# A helical minibinder against the C-type lectin LecF

The binder covered a patch of LecF, a decapod C-type lectin, made up of one face of a helix, a neighbouring strand with the loop that follows it, and a loop toward the N terminus. Nonpolar side chains ran through the patch, with polar groups and exposed backbone around them.

Target sequence: MKWATTLAVATAAVCLASVQAQCPAAFVEFTDDGSTICLYFVKSKATWSNMRDICEAMSSTLAKLDGDLHMQVVQYINDQPAGDLDTDAFWLGGSDAAKEGSWVWLDGTEIPLGTPHWYPCNGQPNGGTQQNYLALYTPDYYFHSLEESRQIMGICRI

Starting binder, 65 residues: MTLEETDAAHEYIIRSAERRIRELEEDPENSAMNRFVVRILREILAELEPSHARVQAAMRRAARQ

Modelled complex:
């Protein structure tokens, strides 16, 4: 009875919110600083360059996961049924290929080094000039540098 | 996103995917990578096109008040 009443009130509030427009089909909705963010999880594995091309073909970019969005995405990944996202990592829209050690998002903004985003225990980003591309890496989905040729899933952002 | 923003996002994605599919299918090399990308884009379009129609129907309803 109590939670059913809560559902009715939350349903009225959620129904009013859920009649609002939401992300295009297949995109997953996130909220960051009051803004709606739409992410598509590409469940096919590809190299970084091919994954970028897939995102661009959808008028999207490989995802920029700044601020609180990174943590929300980690939570989303961890909430999925076992085996649904069967990959070691997800490609993101970050690189230091233009200038080694200087990590930028595809929109040109800098990616801060260190915590909380980068894996803290093995000197990430690592791999020097051979690992120039940003990914979320299993099991904790911190930022890691990986080689371009790695075939993993990816995340597109509108 | 507003209904108008959602409609625009569907339209941009659909048009972009359709254009890219045409480019890849017209490429005489017909590489395995081209076929892979076309397959992915067609799967996405199969989901987006019905969703786009539903958004447009919702916009028509909202316009009638």
């Amino acid at each position: 009875m109590k939670w059913a009443t809560t559902l009715a009130v939350a349903t009225a509030a959620v129904c009013l919110a859920s009649v609002q427009a939401q992300c295009p089909a297949a995109f997953v909705e996130f909220t960051d600083d009051g803004s709606t963010i739409c992410l598509y999880f590409v469940k096919s594995k590809a190299t970084w360059s091919n994954m970028r091309d897939i995102c661009e073909a959808m008028s999207s970019t490989l995802a920029k996961l700044d601020g609180d969005l990174h943590m929300q995405v980690v939570q989303y990944i961890n909430d999925q049924p076992a085996g649904d996202l069967d990959t070691d990592a997800f490609w993101l829209g970050g690189s230091d290929a233009a200038k080694e050690g200087s990590w930028v998002w595809l929109d040109g903004t800098e990616i801060p080094l260190g915590t909380p985003h980068w894996y803290p225990c093995n000197g990430q980003p690592n791999g020097g000039t051979q690992q120039n591309y940003l990914a979320l890496y299993t099991p904790d989905y911190y930022f890691h540098s990986l080689e371009e040729s790695r075939q993993i899933m990816g995340i597109c952002r509108i | 996103m507003t209904l108008e923003e959602t409609d625009a996002a569907h339209e941009y994605i659909i048009r972009s995917a359709e254009r890219r599919i045409r480019e890849l299918e017209e490429d005489p090399e017909n590489s395995a990578m081209n076929r892979f990308v076309v397959r992915i884009l067609r799967e996405i379009l199969a989901e987006l096109e019905p969703s786009h129609a539903r958004v447009q129907a919702a916009m028509r309803r909202a316009a009638r008040q």

At the start, binder helix 1 reached from target Gln22 and Pro24 across to Ala57 and Ser59. Helix 2 ran from target Asn50 past Ile54, Met58 and Tyr40 to Ala25. All structures and mutational effects described here were computed by structure prediction, not measured.

## 1. I44E

Relative to the starting sequence, I44E made a poorer predicted binder and was dropped. Ile44, on binder helix 2, had rested against target Tyr40 and Met58. The glutamate variant could not be placed reliably, probably because burying a charge against these side chains is costly.

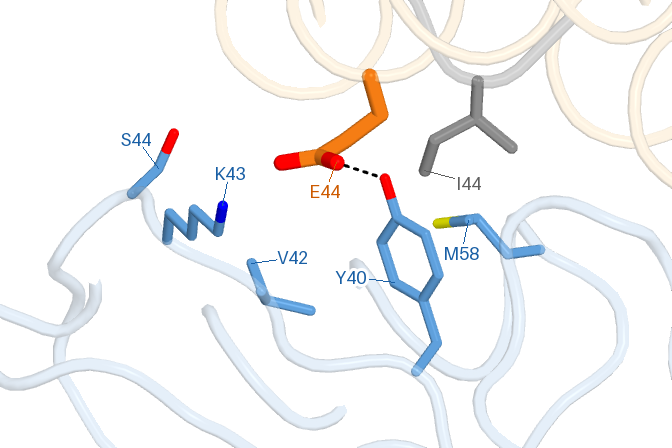
I44E beside target Tyr40, Val42 and Met58, with the old side chain in gray, the new one in orange and target residues in blue. Throughout, dashed lines are the polar contacts of just the one model drawn; the discussion ignores those that don't recur across predictions.

## 2. I40Y

I40Y, one turn earlier on the same helix, weakened predicted binding and was set aside. Binder Ile40 had lain against target Ser44, whereas tyrosine left the binding mode uncertain. The ring may have been too large for the space.

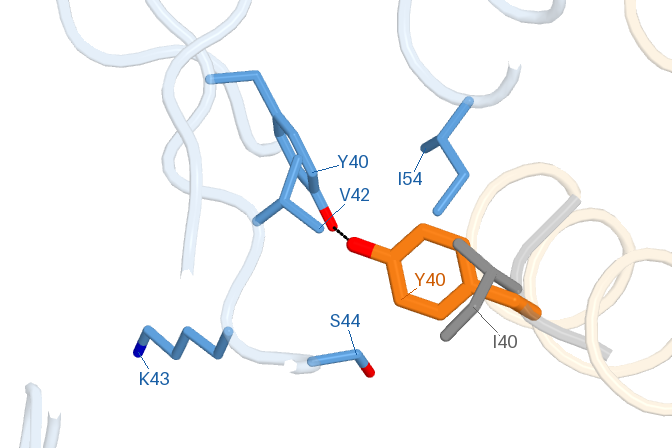
I40Y with target Val42, Ser44 and Ile54.

## 3. T2Q

For T2Q, the prediction was enhanced binding, and this variant became the parent sequence. Thr2, in the binder's N-terminal loop, had only grazed target Ala21. The longer glutamine reached target Gln20 and hydrogen-bonded to Gln22. Farther away, binder Glu47 gained a hydrogen bond to target Tyr40 while helix 2 lost packing on target Ala25, so the benefit may not have been purely local.

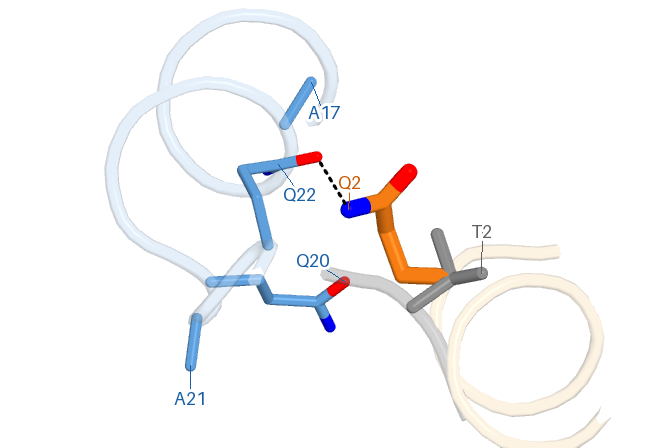
T2Q near target Gln20, Ala21 and Gln22, with the old binder superimposed on the new pose.

## 4. F36Q

The computed effect of F36Q was highly favorable for binding, and it was carried forward. On binder helix 2, Phe36 had simply leaned on target Ala46. Glutamine kept that contact and hydrogen-bonded to target Asn50 and Gln151, suggesting that this polar edge suited an amide better than a ring. Binder Arg20 also gained a salt bridge to target Asp53.

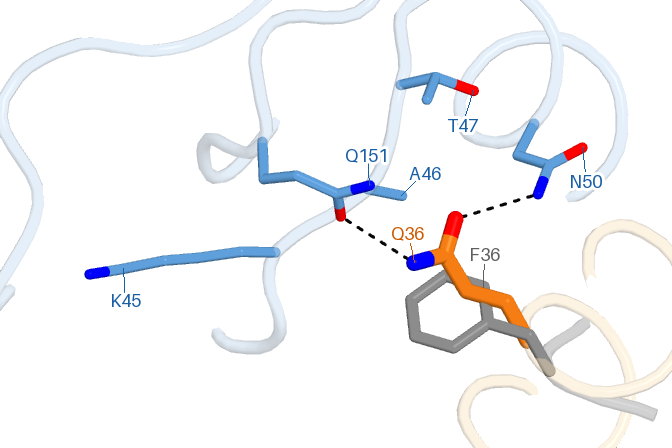
F36Q with target Ala46, Asn50 and Gln151.

## 5. I13E+I40F

In the I13E+I40F variant, the modelled interaction was greatly weakened, so the parent sequence stood. Binder Ile13, on helix 1, had covered target Pro24, Phe27 and Met58, and binder Ile40 had met target Ser44 and Ile54. No dependable complex emerged. A buried charge, an oversized ring or both could have been responsible.

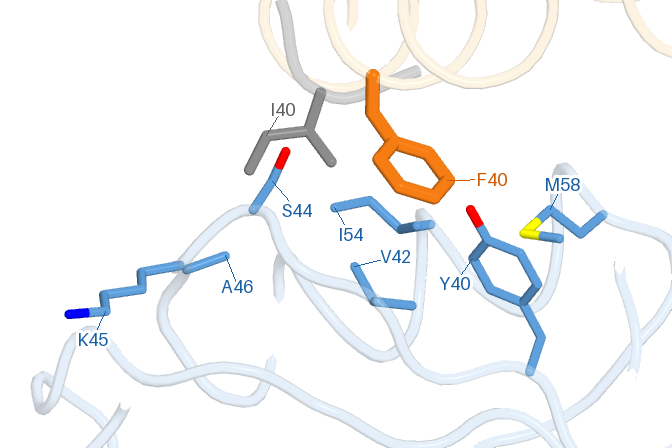
I40F with target Val42, Ser44 and Ile54.

## 6. S16N

S16N kept predicted affinity about the same and was not adopted. Ser16, on binder helix 1, already hydrogen-bonded to target Ser59 and the Ala57 backbone. Asparagine preserved these bonds and also reached the backbone of target Glu56, so either small polar residue seemed adequate.

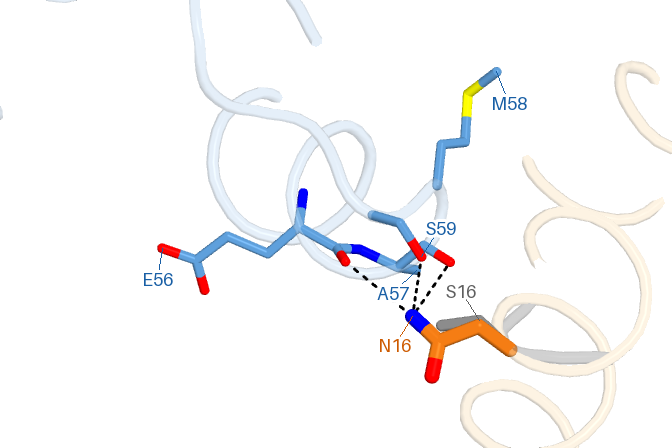
S16N alongside target Glu56, Ala57 and Ser59.

## 7. Q2S+I13F

Compared with the parent sequence, Q2S+I13F gave a poorer predicted binder and was discarded. Binder Gln2 had by then settled against target Val19, but serine found no lasting partner. Binder Phe13 kept the isoleucine's contacts and added target Ser59 and Ile158, while binder His10 came off target Pro24. Either the shorter loop residue or crowding by the ring might explain the loss.

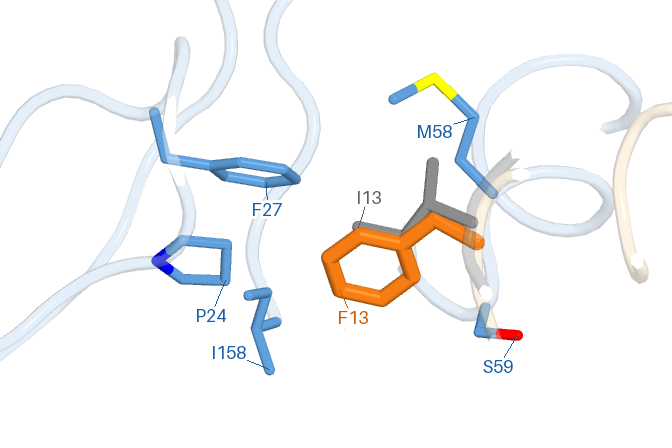
I13F among target Pro24, Phe27, Met58, Ser59 and Ile158.

## 8. L41Q

L41Q, in binder helix 2, sharply weakened predicted binding, and leucine stayed. It had packed against Ile54 and Ala57 on the target helix, and with glutamine no convincing arrangement was found. An amide there would presumably give up water without finding hydrogen-bond partners in return.

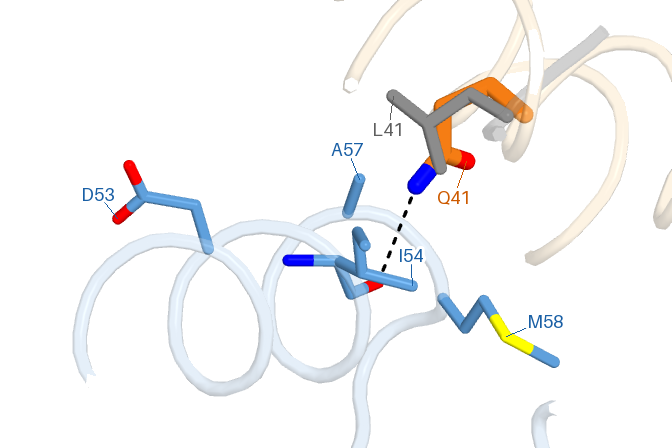
L41Q facing target Ile54, Ala57 and Met58.

## 9. V37Y+I44F

For V37Y+I44F, the prediction was much reduced binding, and neither mutation was kept. Binder Val37 had fitted against target Asn50, Asp53 and Ile54; tyrosine lost Asn50 but hydrogen-bonded to the backbone of the others. Binder Phe44 exchanged target Val42 for Ala26 and Phe27. Meanwhile, binder Ile13 left target Phe27 and Met58, and binder Arg20 lost its salt bridge, as though added bulk on helix 2 had displaced helix 1.

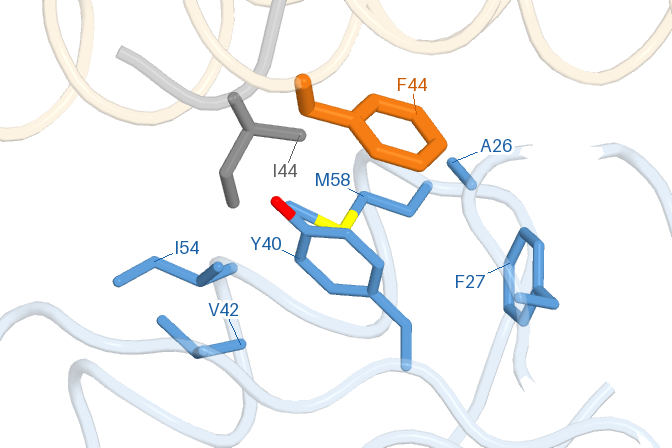
I44F with target Ala26, Phe27, Tyr40 and Met58.

## 10. M33D+S51L

M33D+S51L had a favorable effect on computed binding and entered the parent sequence. Binder Met33 had hydrogen-bonded to target Asn50 through its backbone, whereas aspartate could use its side chain. Far along helix 2, binder Ser51 had scarcely reached target Ala25, while leucine covered both Ala25 and Ala26. Each change looked chemically suitable, but their contributions were not separated.

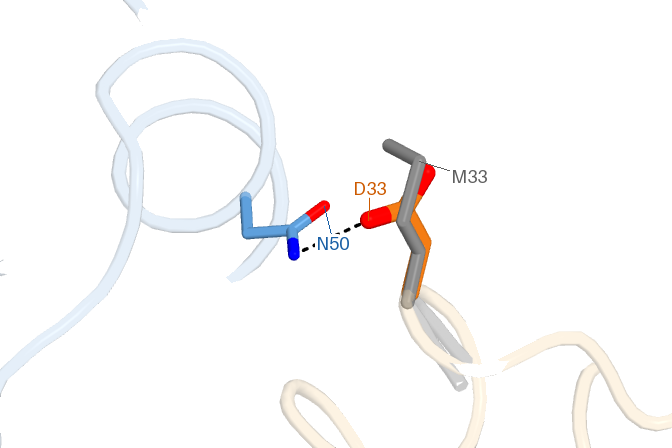
M33D next to target Asn50.

## 11. Q36P+L41Y

With Q36P+L41Y, the predicted interaction was severely weakened, and the pair was rejected. Proline abandoned the hydrogen bonds from binder Gln36 to target Asn50, Gln151 and the Thr47 backbone, and may have distorted helix 2. Binder Tyr41 kept the leucine's partners and bonded to the backbone of target Asp53, but helix 1 lost hydrogen bonds to target Ala57 and Ser59. Both mutations could have contributed.

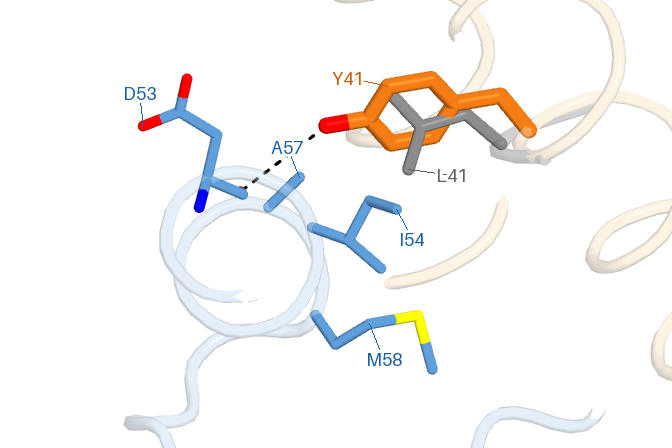
L41Y with target Asp53, Ile54 and Ala57.

## 12. A17T

A17T left expected affinity essentially unchanged, so alanine remained. This position on binder helix 1 kept its backbone hydrogen bond to target Ala57, and the threonine hydroxyl also engaged that residue's backbone. Binder Ile44 lost touch with target Val42, which may have offset any gain.

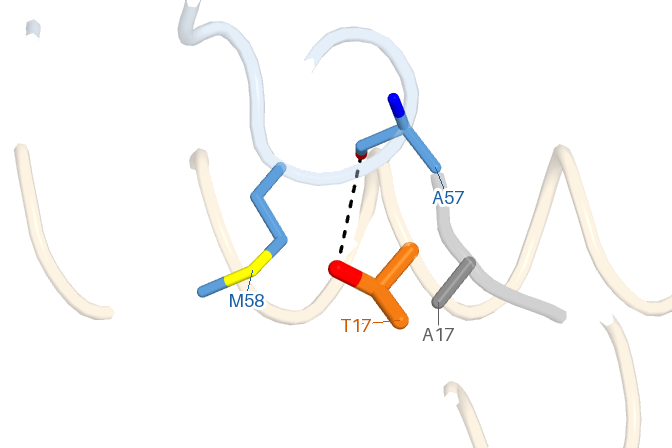
A17T beside target Ala57 and Met58.

## 13. I40L+E43A

Against the parent sequence, I40L+E43A made a poorer binder in the model and went no further. Binder Leu40 still met target Ser44 and Ile54, but alanine removed the hydrogen bond from binder Glu43 to target Ser44. Nearby on helix 2, Val37 and Ile44 lost target Ile54 and Val42, respectively. The missing bond and leucine's different branching were both plausible causes.

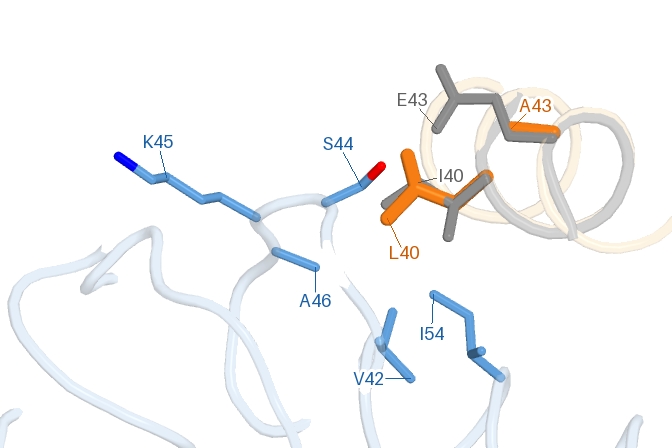
I40L+E43A around target Val42, Ser44 and Ile54.

## 14. V37L+E47W

V37L+E47W, both in binder helix 2, weakened predicted binding by a wide margin and was dropped. Binder Leu37 retained the valine's partners. Binder Glu47 had touched target Ala26 and hydrogen-bonded to Tyr40, whereas tryptophan made no stable contact. That was the more visible loss, although crowding by leucine could not be excluded.

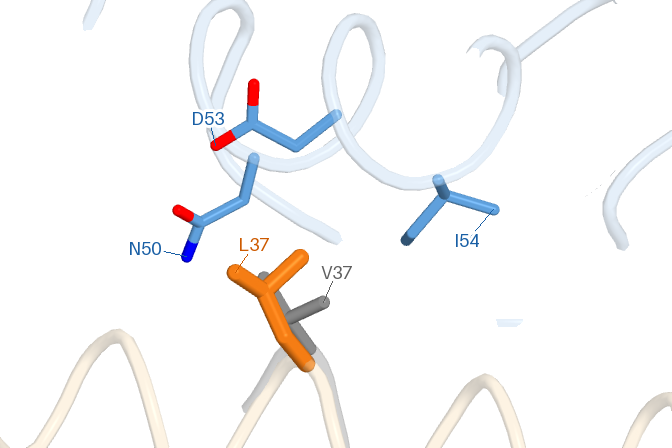
V37L against target Asn50, Asp53 and Ile54.

## 15. A9T+Y12F

For A9T+Y12F, the prediction was no appreciable change in binding, and the parent sequence was retained. On binder helix 1, Thr9 turned the alanine's glancing contact with target Pro24 into fuller packing. Binder Phe12 lay on target Ser59 as tyrosine had, suggesting that the hydroxyl mattered little.

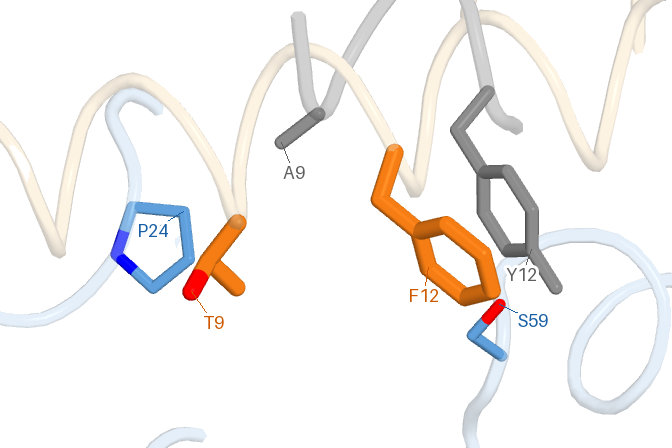
A9T+Y12F with target Pro24 and Ser59.

## 16. H10L

The modelled effect of H10L on binding was favorable, and it was kept. His10, on binder helix 1, had contacted target Pro24 and Ala25, hydrogen-bonding to the latter's backbone. Leucine touched only Pro24, while binder Thr6 gained target Cys23. A nonpolar side chain may have been cheaper to bury beside proline, but the contacts alone did not explain the improvement.

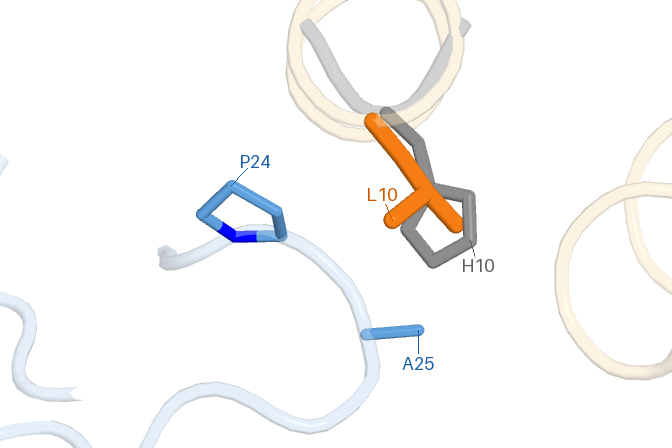
H10L near target Pro24 and Ala25.

## 17. L41Y+E43N

In the L41Y+E43N variant, the computed interaction was weakened, and neither mutation was adopted. Binder Tyr41 still lay on target Ile54 and Ala57, and binder Asn43 preserved the hydrogen bond to target Ser44. Helix 1, however, lost contacts, including the bond from its Ser16 to target Ser59. That bond had also disappeared in step 11, hinting that tyrosine disturbed the fit, though it was never tested alone.

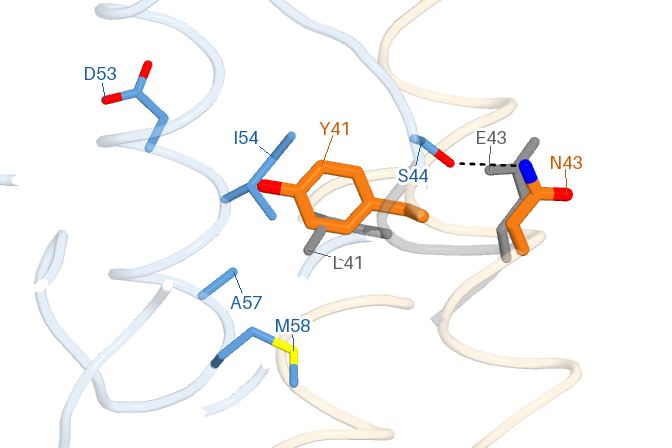
L41Y+E43N with target Ser44, Ile54 and Ala57.

## 18. Y12H

Y12H held predicted affinity roughly level and was not carried forward. Binder Tyr12 had rested on target Ser59, and histidine hydrogen-bonded to it instead. Together with step 15, this suggested a position tolerant of different rings.

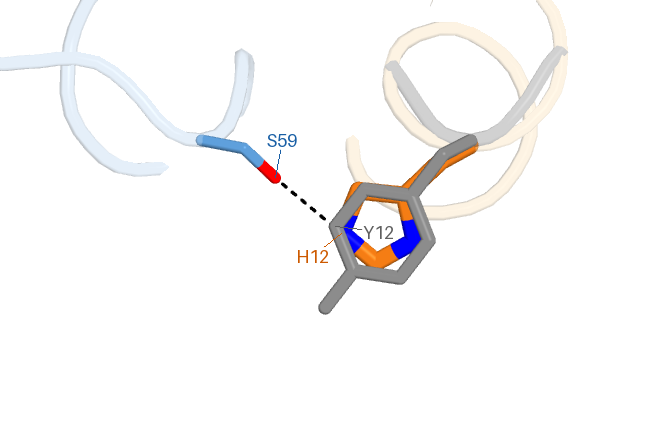
Y12H beside target Ser59.

## 19. Q2T+T6Q

Relative to the parent sequence, Q2T+T6Q made a better predicted binder and was accepted. Binder Gln2 by then only brushed the target, as did the restored threonine. On helix 1, Thr6 had touched target Gln22 and Cys23; glutamine hydrogen-bonded to the backbone of target Cys23 and Ala25 and lay across Pro24. Binder Met1 and Ala9 also gained contact with that proline, while binder Leu10 lost it. The new amide seemed the likelier contributor, but was not isolated.

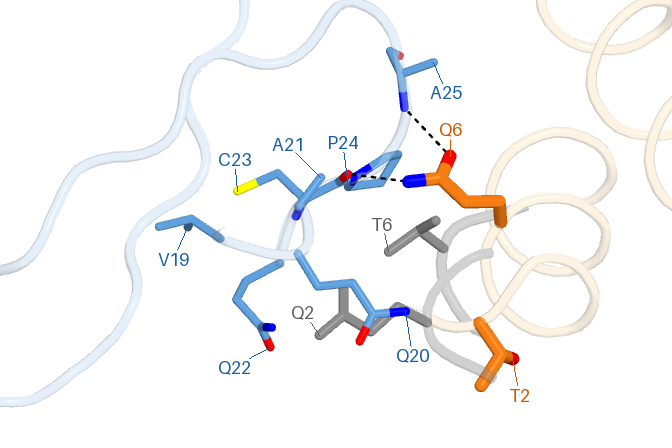
Q2T+T6Q along the target segment from Val19 to Ala25.

## The final design and what LecF favors

Step 19 gave the best design of the series, with far better predicted binding than the start. It carried T6Q+H10L+M33D+F36Q+S51L, position 2 having returned to threonine.

Final binder: MTLEEQDAALEYIIRSAERRIRELEEDPENSADNRQVVRILREILAELEPLHARVQAAMRRAARQ

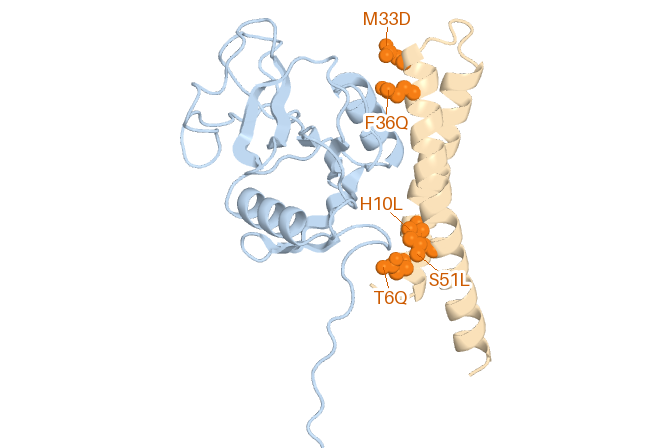
The final complex, with the target in pale blue, the binder in pale orange and side chains that differ from the start as orange spheres.

The predictions favored an aliphatic core of binder Ile13, Val37, Ile40, Leu41 and Ile44, spread over target Phe27, Tyr40, Ile54, Ala57 and Met58. Every variant that altered this core fared worse, although only positions 40, 41 and 44 were changed singly.

Around the core, they favored polar side chains with partners in reach, most clearly binder Gln36 at target Asn50 and Gln151. The best design also paired binder Gln6 with the target backbone around Pro24, and binder Arg20, Asp33, Glu43 and Glu47 with target Asp53, Asn50, Ser44 and Tyr40, respectively. Leucines at binder positions 10 and 51 appeared to suit the target's proline and alanine loop, while binder positions 9, 12, 16 and 17 tolerated modest changes without benefit. The predictions argued against charges, amides or aromatic rings in the core, and against variants that stripped the hydrogen bonds from binder positions 36, 43 or 47.